Researcher: The target is GTP cyclohydrolase from Streptococcus: MAFQKTKGRYASFGIATSLPPELIDTFWEIIDHYLKGVFPLNSILTFKIIKNNNYLSYEYFDRKAGTRIVFDYKARFDPFYPETVYIVDNSGIETILLPHELN

The starting nanobody, numbered sequentially along its chain, is: QVQLVESGGGSVQPGESLRLSCQASGRSISNFVMAWYRQAPGKQRELVARITRLGLTLYGDSAWGRFTISRDNTRNTVYLQMTSLNVEDTAVYYCNGVPYDPYDPDTSDDYWGRGTQVTVSS

Predicted structure:
């Protein structure tokens, strides 16, 4: 299973210039406190940032497992934030990426 | 290095509300994941609520819909607002804190308060 032992955590340049730091860090908090140890995690995790009234929510998908989990966060929604975000574990090197950066 | 002191416990009747406070000292809790646990006599300690350093919350089944965890990093304090209390909520309530760094997530020592008694009886 992926995301078991962290050697390093990074955000791509595209992520770092598209999202404020606290929103980047919230992905890690979701993984560490609500997903890891509860669900089997694939090496590529799929998230969306979705509008929730004036605020935003993080939506986690695992299509193969049929899992969909929504995490409400009290930060203002900005339509210029990326809609889809991938988080990849490569042997303990965990990176947040935009969709076009995955390939 | 961190001391956690709970307050606000006491005796109340069913249906009443109570607000617990957890005052931290020695270090700022701004980088801590904070939680309330409880333990009733003869039962295992259970999670009541958890709040991450950025404010994401999780509630245990017994607390869902009735209790609210919050934090005030400027006062170095965590709160548990309890409403619609019933006899099954009688327990010692413990404040818990764990330093958290998202960029080194596999290290931590827990810190625990000594607890505050909540008693719900008619």

Modeller: All structures and binding outcomes here are computed predictions, not measurements.

Researcher: What does R50H do in the binder's CDR2? The arginine only grazes the target's H33 and Y34.

Modeller: Predicted affinity increases. Histidine rests against both rings and hydrogen-bonds to Y34, so a compact, polar ring seems to fit better than a long, charged chain. This candidate becomes the parent.

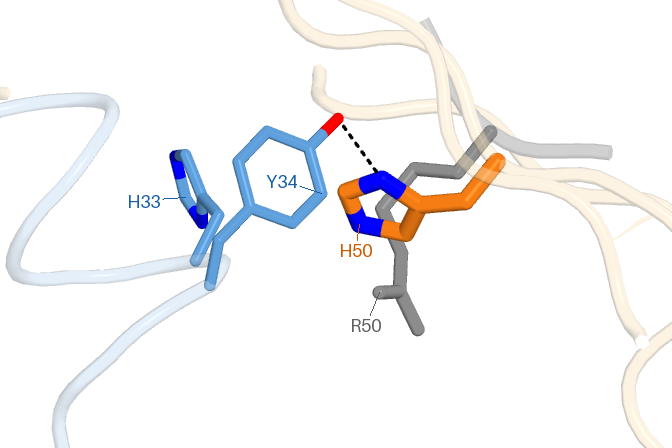
R50H beside target H33 and Y34, with the old side chain gray, the new one orange and target residues blue. Here and below, any dashes link polar atoms that lie close in one sampled model; the discussion ignores those that don't recur across predictions.

Researcher: And V33A in CDR1, where valine lies against the target's H33?

Modeller: It is predicted to be advantageous and is carried forward. Alanine hardly reaches H33, so the contacts don't explain the gain, though it may relieve crowding.

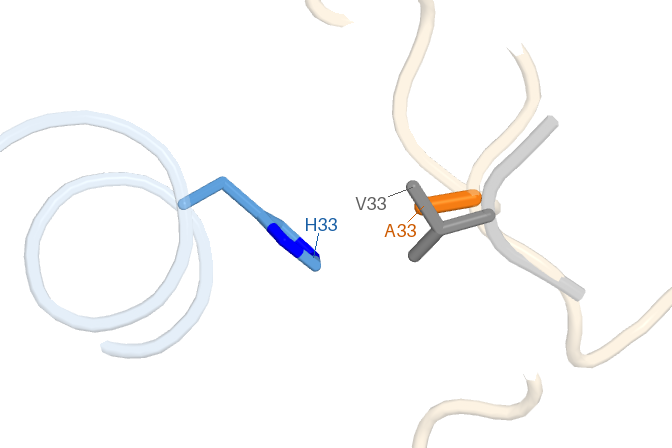
V33A beside target H33.

Researcher: What about T52V/Y100N/Y103W/P105E? T52 hydrogen-bonds to the target's E29. In CDR3, Y100 bonds to the target's D32 and W28 backbone, Y103 bonds to D25, and P105 touches T6, R9 and D32.

Modeller: The candidate falls far behind in the prediction, with no reliable binding arrangement. Removing three hydroxyls that serve acidic target residues could be responsible, but the mutations can't be judged separately.

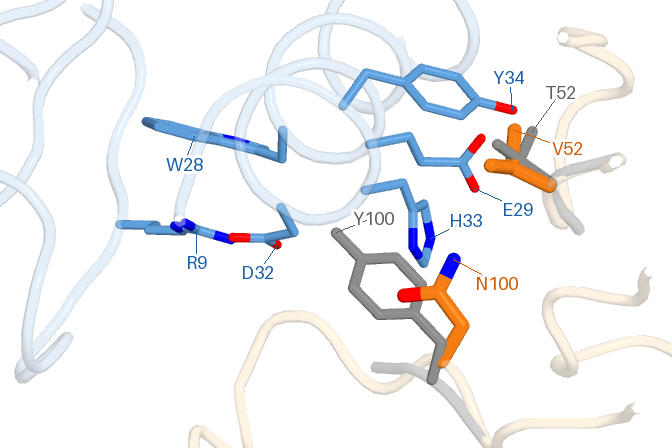
Y100N/T52V overlaid near target W28, E29, D32 and H33.

Researcher: How does L58G/V98R/D101N/D110E fare? L58 in CDR2 contacts the target's Y34, while the three CDR3 residues have no steady partner.

Modeller: It comes out ahead in the prediction and becomes the parent. The binder shifts, with R98 against the target's H33 and G58 skimming D72 and Y73; N101 and E110 still lack steady contacts. Binder L47, H50 and L54 gain target Y34, Y73 and E22 respectively, while H50 and T52 leave H33 and T52 loses its bond to E29. Dropping the leucine may allow this reseating, but no single mutation can be credited.

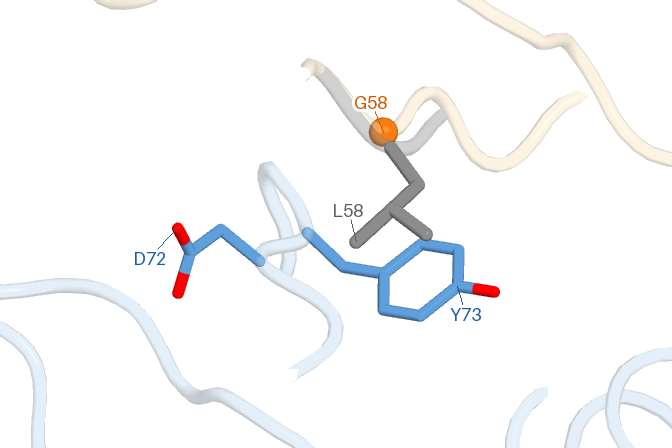
L58G near target D72 and Y73.

Researcher: Take R98Q/Y100F/P102L/Y103T. On the target, R98 meets H33, Y100 bonds to D32 and nearby backbone, P102 touches W28 and bonds through its backbone to R9, and Y103 bonds to D25.

Modeller: Predicted affinity drops sharply, and the binder has no dependable placement. Losing Y100's hydroxyl, the proline's rigidity and Y103's reach together probably undermines CDR3.

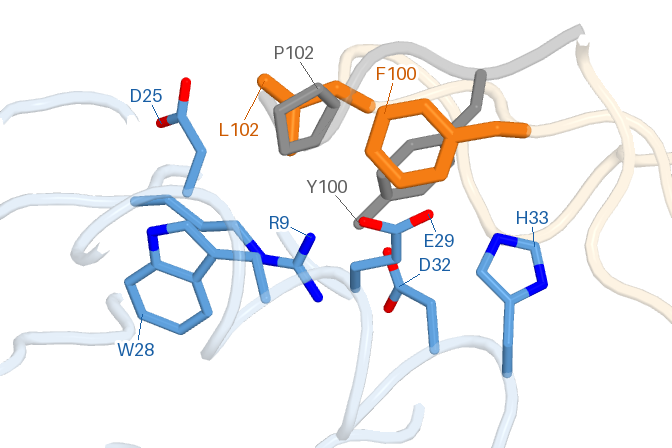
Y100F/P102L near target R9, W28 and D32.

Researcher: And L56Q/G58H/P102L/Y103I? L56 lies against the target's T26, Y73 and A75, G58 skims D72 and Y73, and P102 and Y103 both meet R9 and W28.

Modeller: This is predicted to be very damaging, leaving the complex uncertain. A polar group replacing leucine, added bulk at 58 and the altered CDR3 are all possible causes.

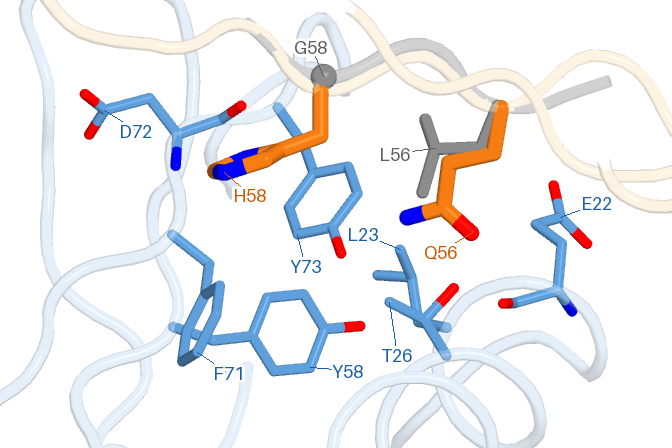
L56Q/G58H overlaid near target T26, D72 and Y73.

Researcher: What of P102Y alone, at the proline beside the target's W28 and R9?

Modeller: It lands far behind in the prediction, and no convincing complex emerges. Proline restricts the backbone, so it may hold the loop in shape for the bond to R9. Tyrosine may also be too large.

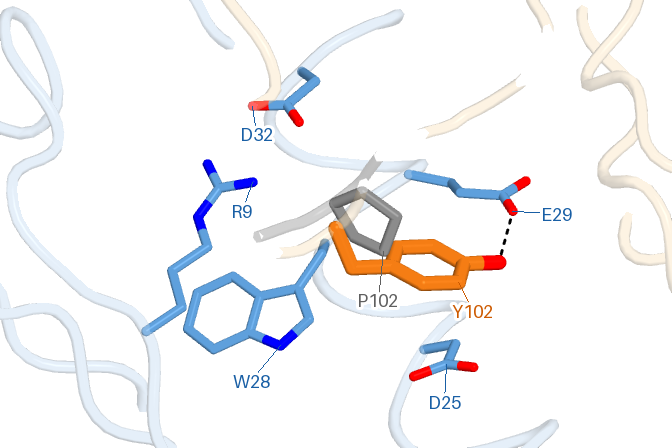
P102Y near target R9 and W28.

Researcher: How about H50I? The histidine bonds to the target's Y34 and also touches Y73.

Modeller: Predicted affinity decreases greatly. Isoleucine only brushes the target's H33. Binder T52 and R53 regain bonds to target E29, but L47, L54 and L56 lose Y34, E22 and T26. A purely hydrocarbon side chain cannot hydrogen-bond to Y34, which likely matters.

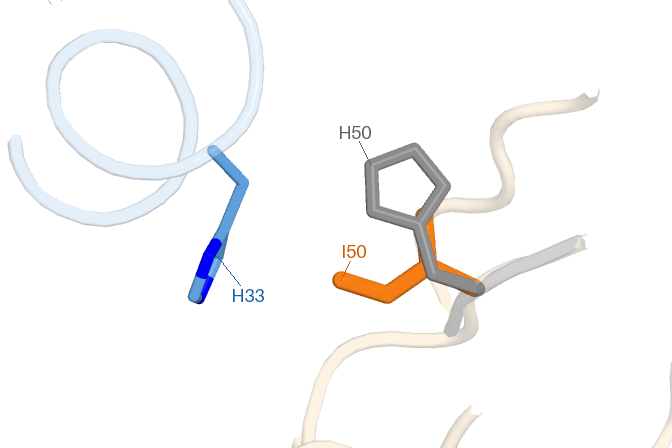
H50I near target H33.

Researcher: Consider A33L/R53G/G58E/Y103F. On the target, A33 grazes E29 and H33, G58 grazes D72 and Y73, R53 forms a salt bridge with D25, and Y103 hydrogen-bonds to that same aspartate.

Modeller: The set is predicted to be severely damaging, with no trustworthy fit. It removes both of those bonds to D25 and puts an acid near D72, and either could contribute.

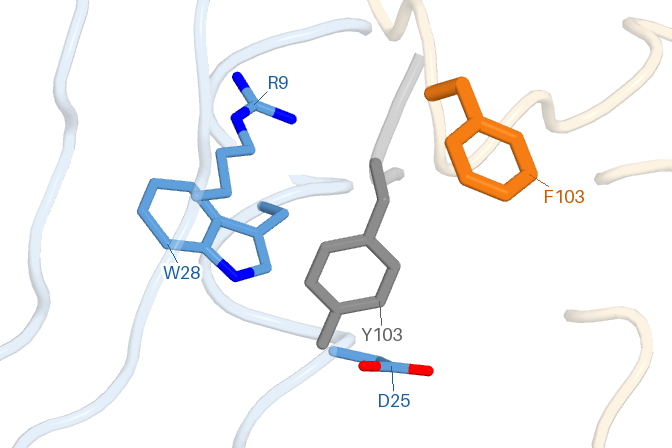
Y103F overlaid near target R9, D25 and W28.

Researcher: What happens with R53Y/L54I/R98Q/Y103I? R53 and Y103 bond to the target's D25, L54 rests against E22 and D25, and R98 meets H33.

Modeller: Predicted affinity falls steeply, and the binder's position is unresolved. D25 again loses its charged partner and its bond from Y103, a plausible cause that these combined mutations can't prove.

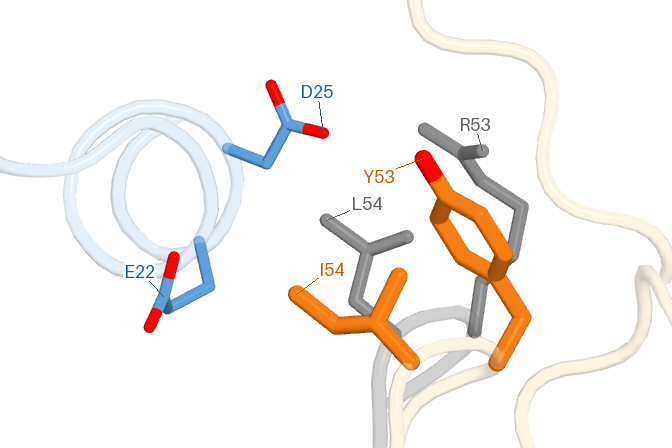
L54I/R53Y overlaid near target E22 and D25.

Researcher: And H50I/L56F/Y59K/P105W? On the target, H50 bonds to Y34, L56 meets T26, Y73 and A75, and P105 meets T6 and R9. Y59 in CDR2 lies along K74 and pairs backbones with D72.

Modeller: It trails far behind in the prediction, without a credible docking. H50I was already costly alone, so this says little about the others.

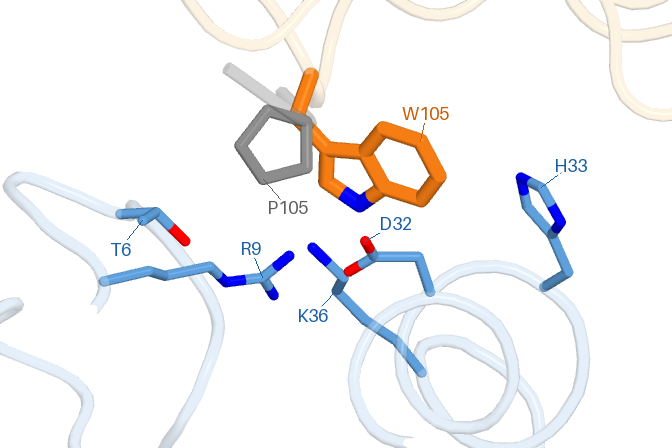
P105W overlaid near target T6 and R9.

Researcher: What about L56T/R98S/P105L/D106Y? The first three touch the target around T26, H33 and T6 respectively. D106 in CDR3 bonds to the target's T6 backbone and forms a salt bridge with K36.

Modeller: Predicted affinity is much lower, and the binder docks differently. T56 now meets the target's Y10, I24 and W28, and L105 meets E22, L23 and A75, while S98 and Y106 have no steady partners. The new contacts apparently can't replace the old anchors.

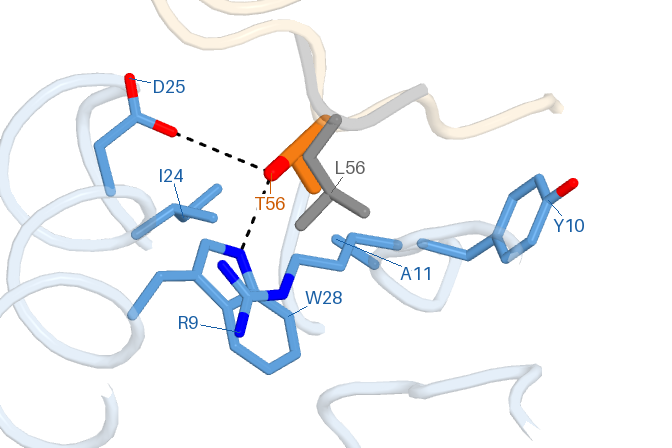
L56T near target Y10, I24 and W28.

Researcher: Suppose H50R restores the arginine, where histidine now meets the target's Y34 and Y73?

Modeller: That is predicted to be highly damaging. The binder shifts, and arginine bonds to the target's H33 backbone. It still touches Y34 but loses the hydrogen bond there and the contact with Y73, while binder L47, L54 and L56 each lose a contact. As with isoleucine, regained bonds to target E29 don't compensate, suggesting that histidine's shape and bonding both count.

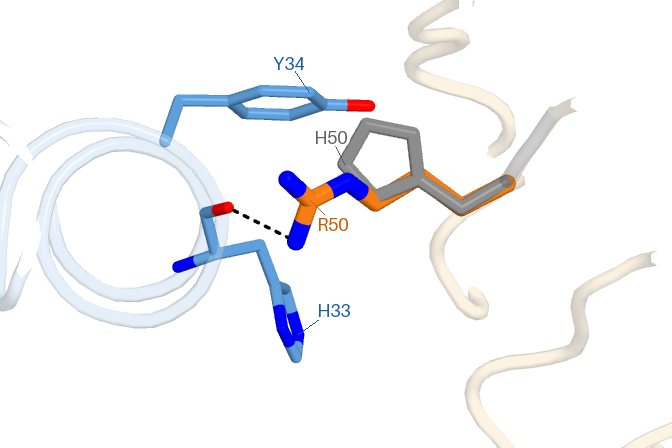
H50R near target H33 and Y34.

Researcher: How does T52A/R53H/R98H/Y100H do? On the target, T52 touches E29, R53 pairs with D25, R98 meets H33, and Y100 spans W28, E29, D32 and H33.

Modeller: The prediction puts it far behind. H98, H100 and H50 hydrogen-bond to the target's H33, E29 and Y73 respectively, but A52 and H53 lose steady contact. The missing salt bridge and bond to D32 may outweigh those gains.

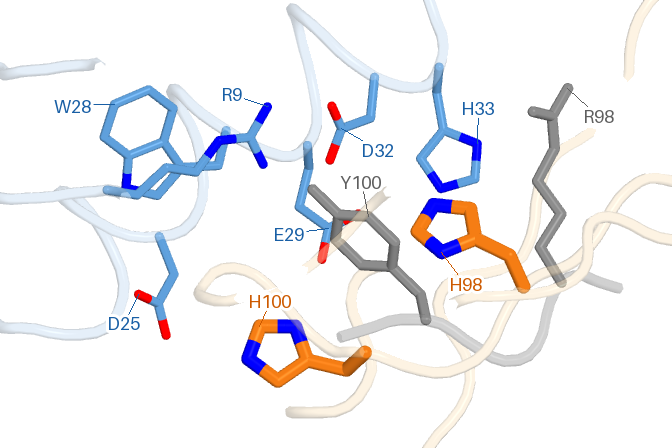
Y100H/R98H near target E29, D32 and H33.

Researcher: And D106W alone, replacing the aspartate that links to the target's T6 and K36?

Modeller: Predicted affinity decreases sharply. Tryptophan finds no steady partner, and binder P105 loses the target's R9. This spot seems to need a small acid opposite the lysine.

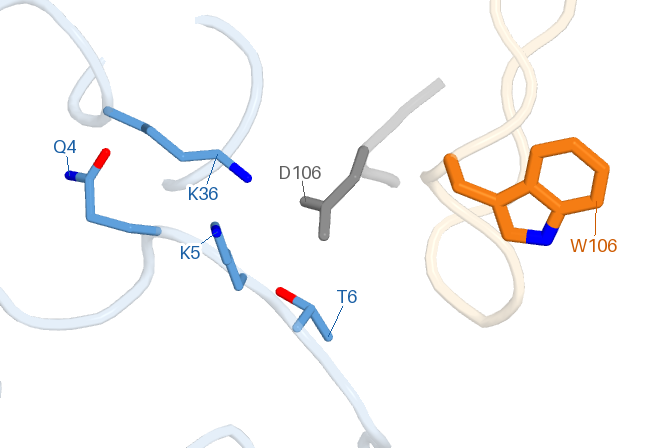
D106W near target T6 and K36.

Researcher: What does Y100L do? The tyrosine lies against the target's E29, D32 and H33, bonding to D32 and the backbone of W28 and E29.

Modeller: It is predicted to be deeply damaging, and no reliable complex forms. Leucine lacks both ring and hydroxyl. The candidates with asparagine, phenylalanine or histidine here also did poorly, albeit with other mutations, so both features may be needed.

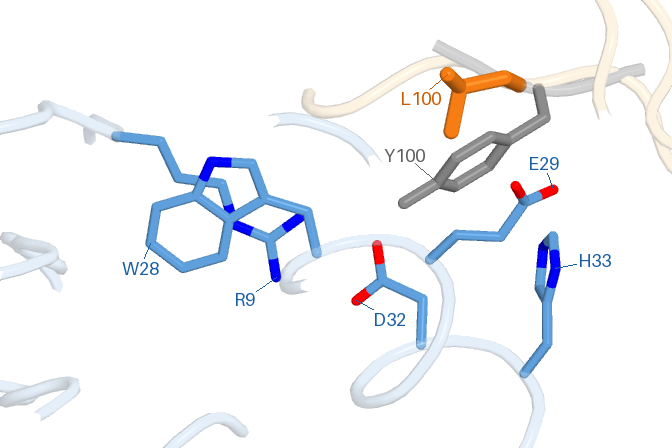
Y100L overlaid near target W28, E29, D32 and H33.

Researcher: And Y59G, where tyrosine lies along the target's K74 and pairs backbones with D72?

Modeller: It comes out far behind in the prediction. Glycine scarcely touches D72, binder W64 loses the target's Y55, and D106 loses T6 and K36. Glycine keeps the backbone bonding groups, but its flexibility and missing ring probably loosen the pairing.

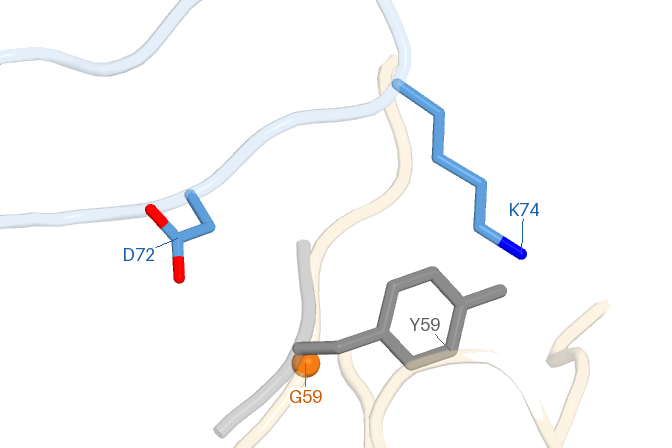
Y59G near target D72 and K74.

Researcher: Which design is best overall?

Modeller: The parent carrying V33A/R50H/L58G/V98R/D101N/D110E, which has a confidently modelled interface and far higher predicted affinity than the start: QVQLVESGGGSVQPGESLRLSCQASGRSISNFAMAWYRQAPGKQRELVAHITRLGLTGYGDSAWGRFTISRDNTRNTVYLQMTSLNVEDTAVYYCNGRPYNPYDPDTSDEYWGRGTQVTVSS

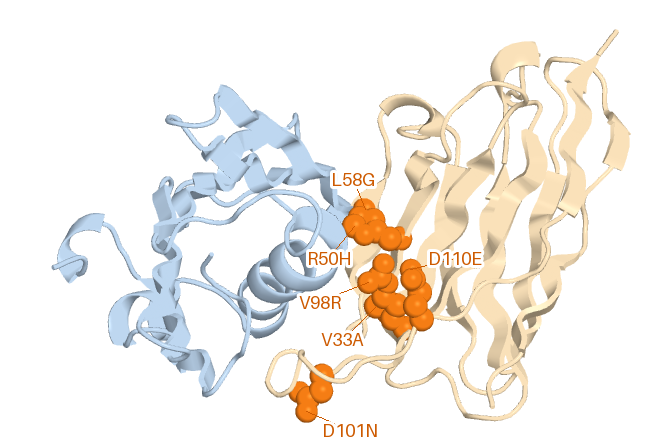
The final complex, with the target pale blue, the binder pale orange and side chains that differ from the start as orange spheres.

Researcher: So what does this target want from a binder?

Modeller: The predictions favor CDR2 and CDR3 gripping the target's helical stretch from E22 to Y34, with support on either side. Single mutations argue for histidine at binder position 50 bonding to target Y34, a small residue at 33, and tyrosine at 59 along target K74. In CDR3 they favor tyrosine at 100 for target D32, proline at 102 beside W28, and aspartate at 106 opposite K36.

With only combined mutations as evidence, the predictions also favor binder R53 and Y103 bonding to target D25, leucine at 56, glycine at 58 and arginine at 98. They argue against trading polar anchors for hydrophobic bulk, stripping the ring from 59 or replacing the proline at 102.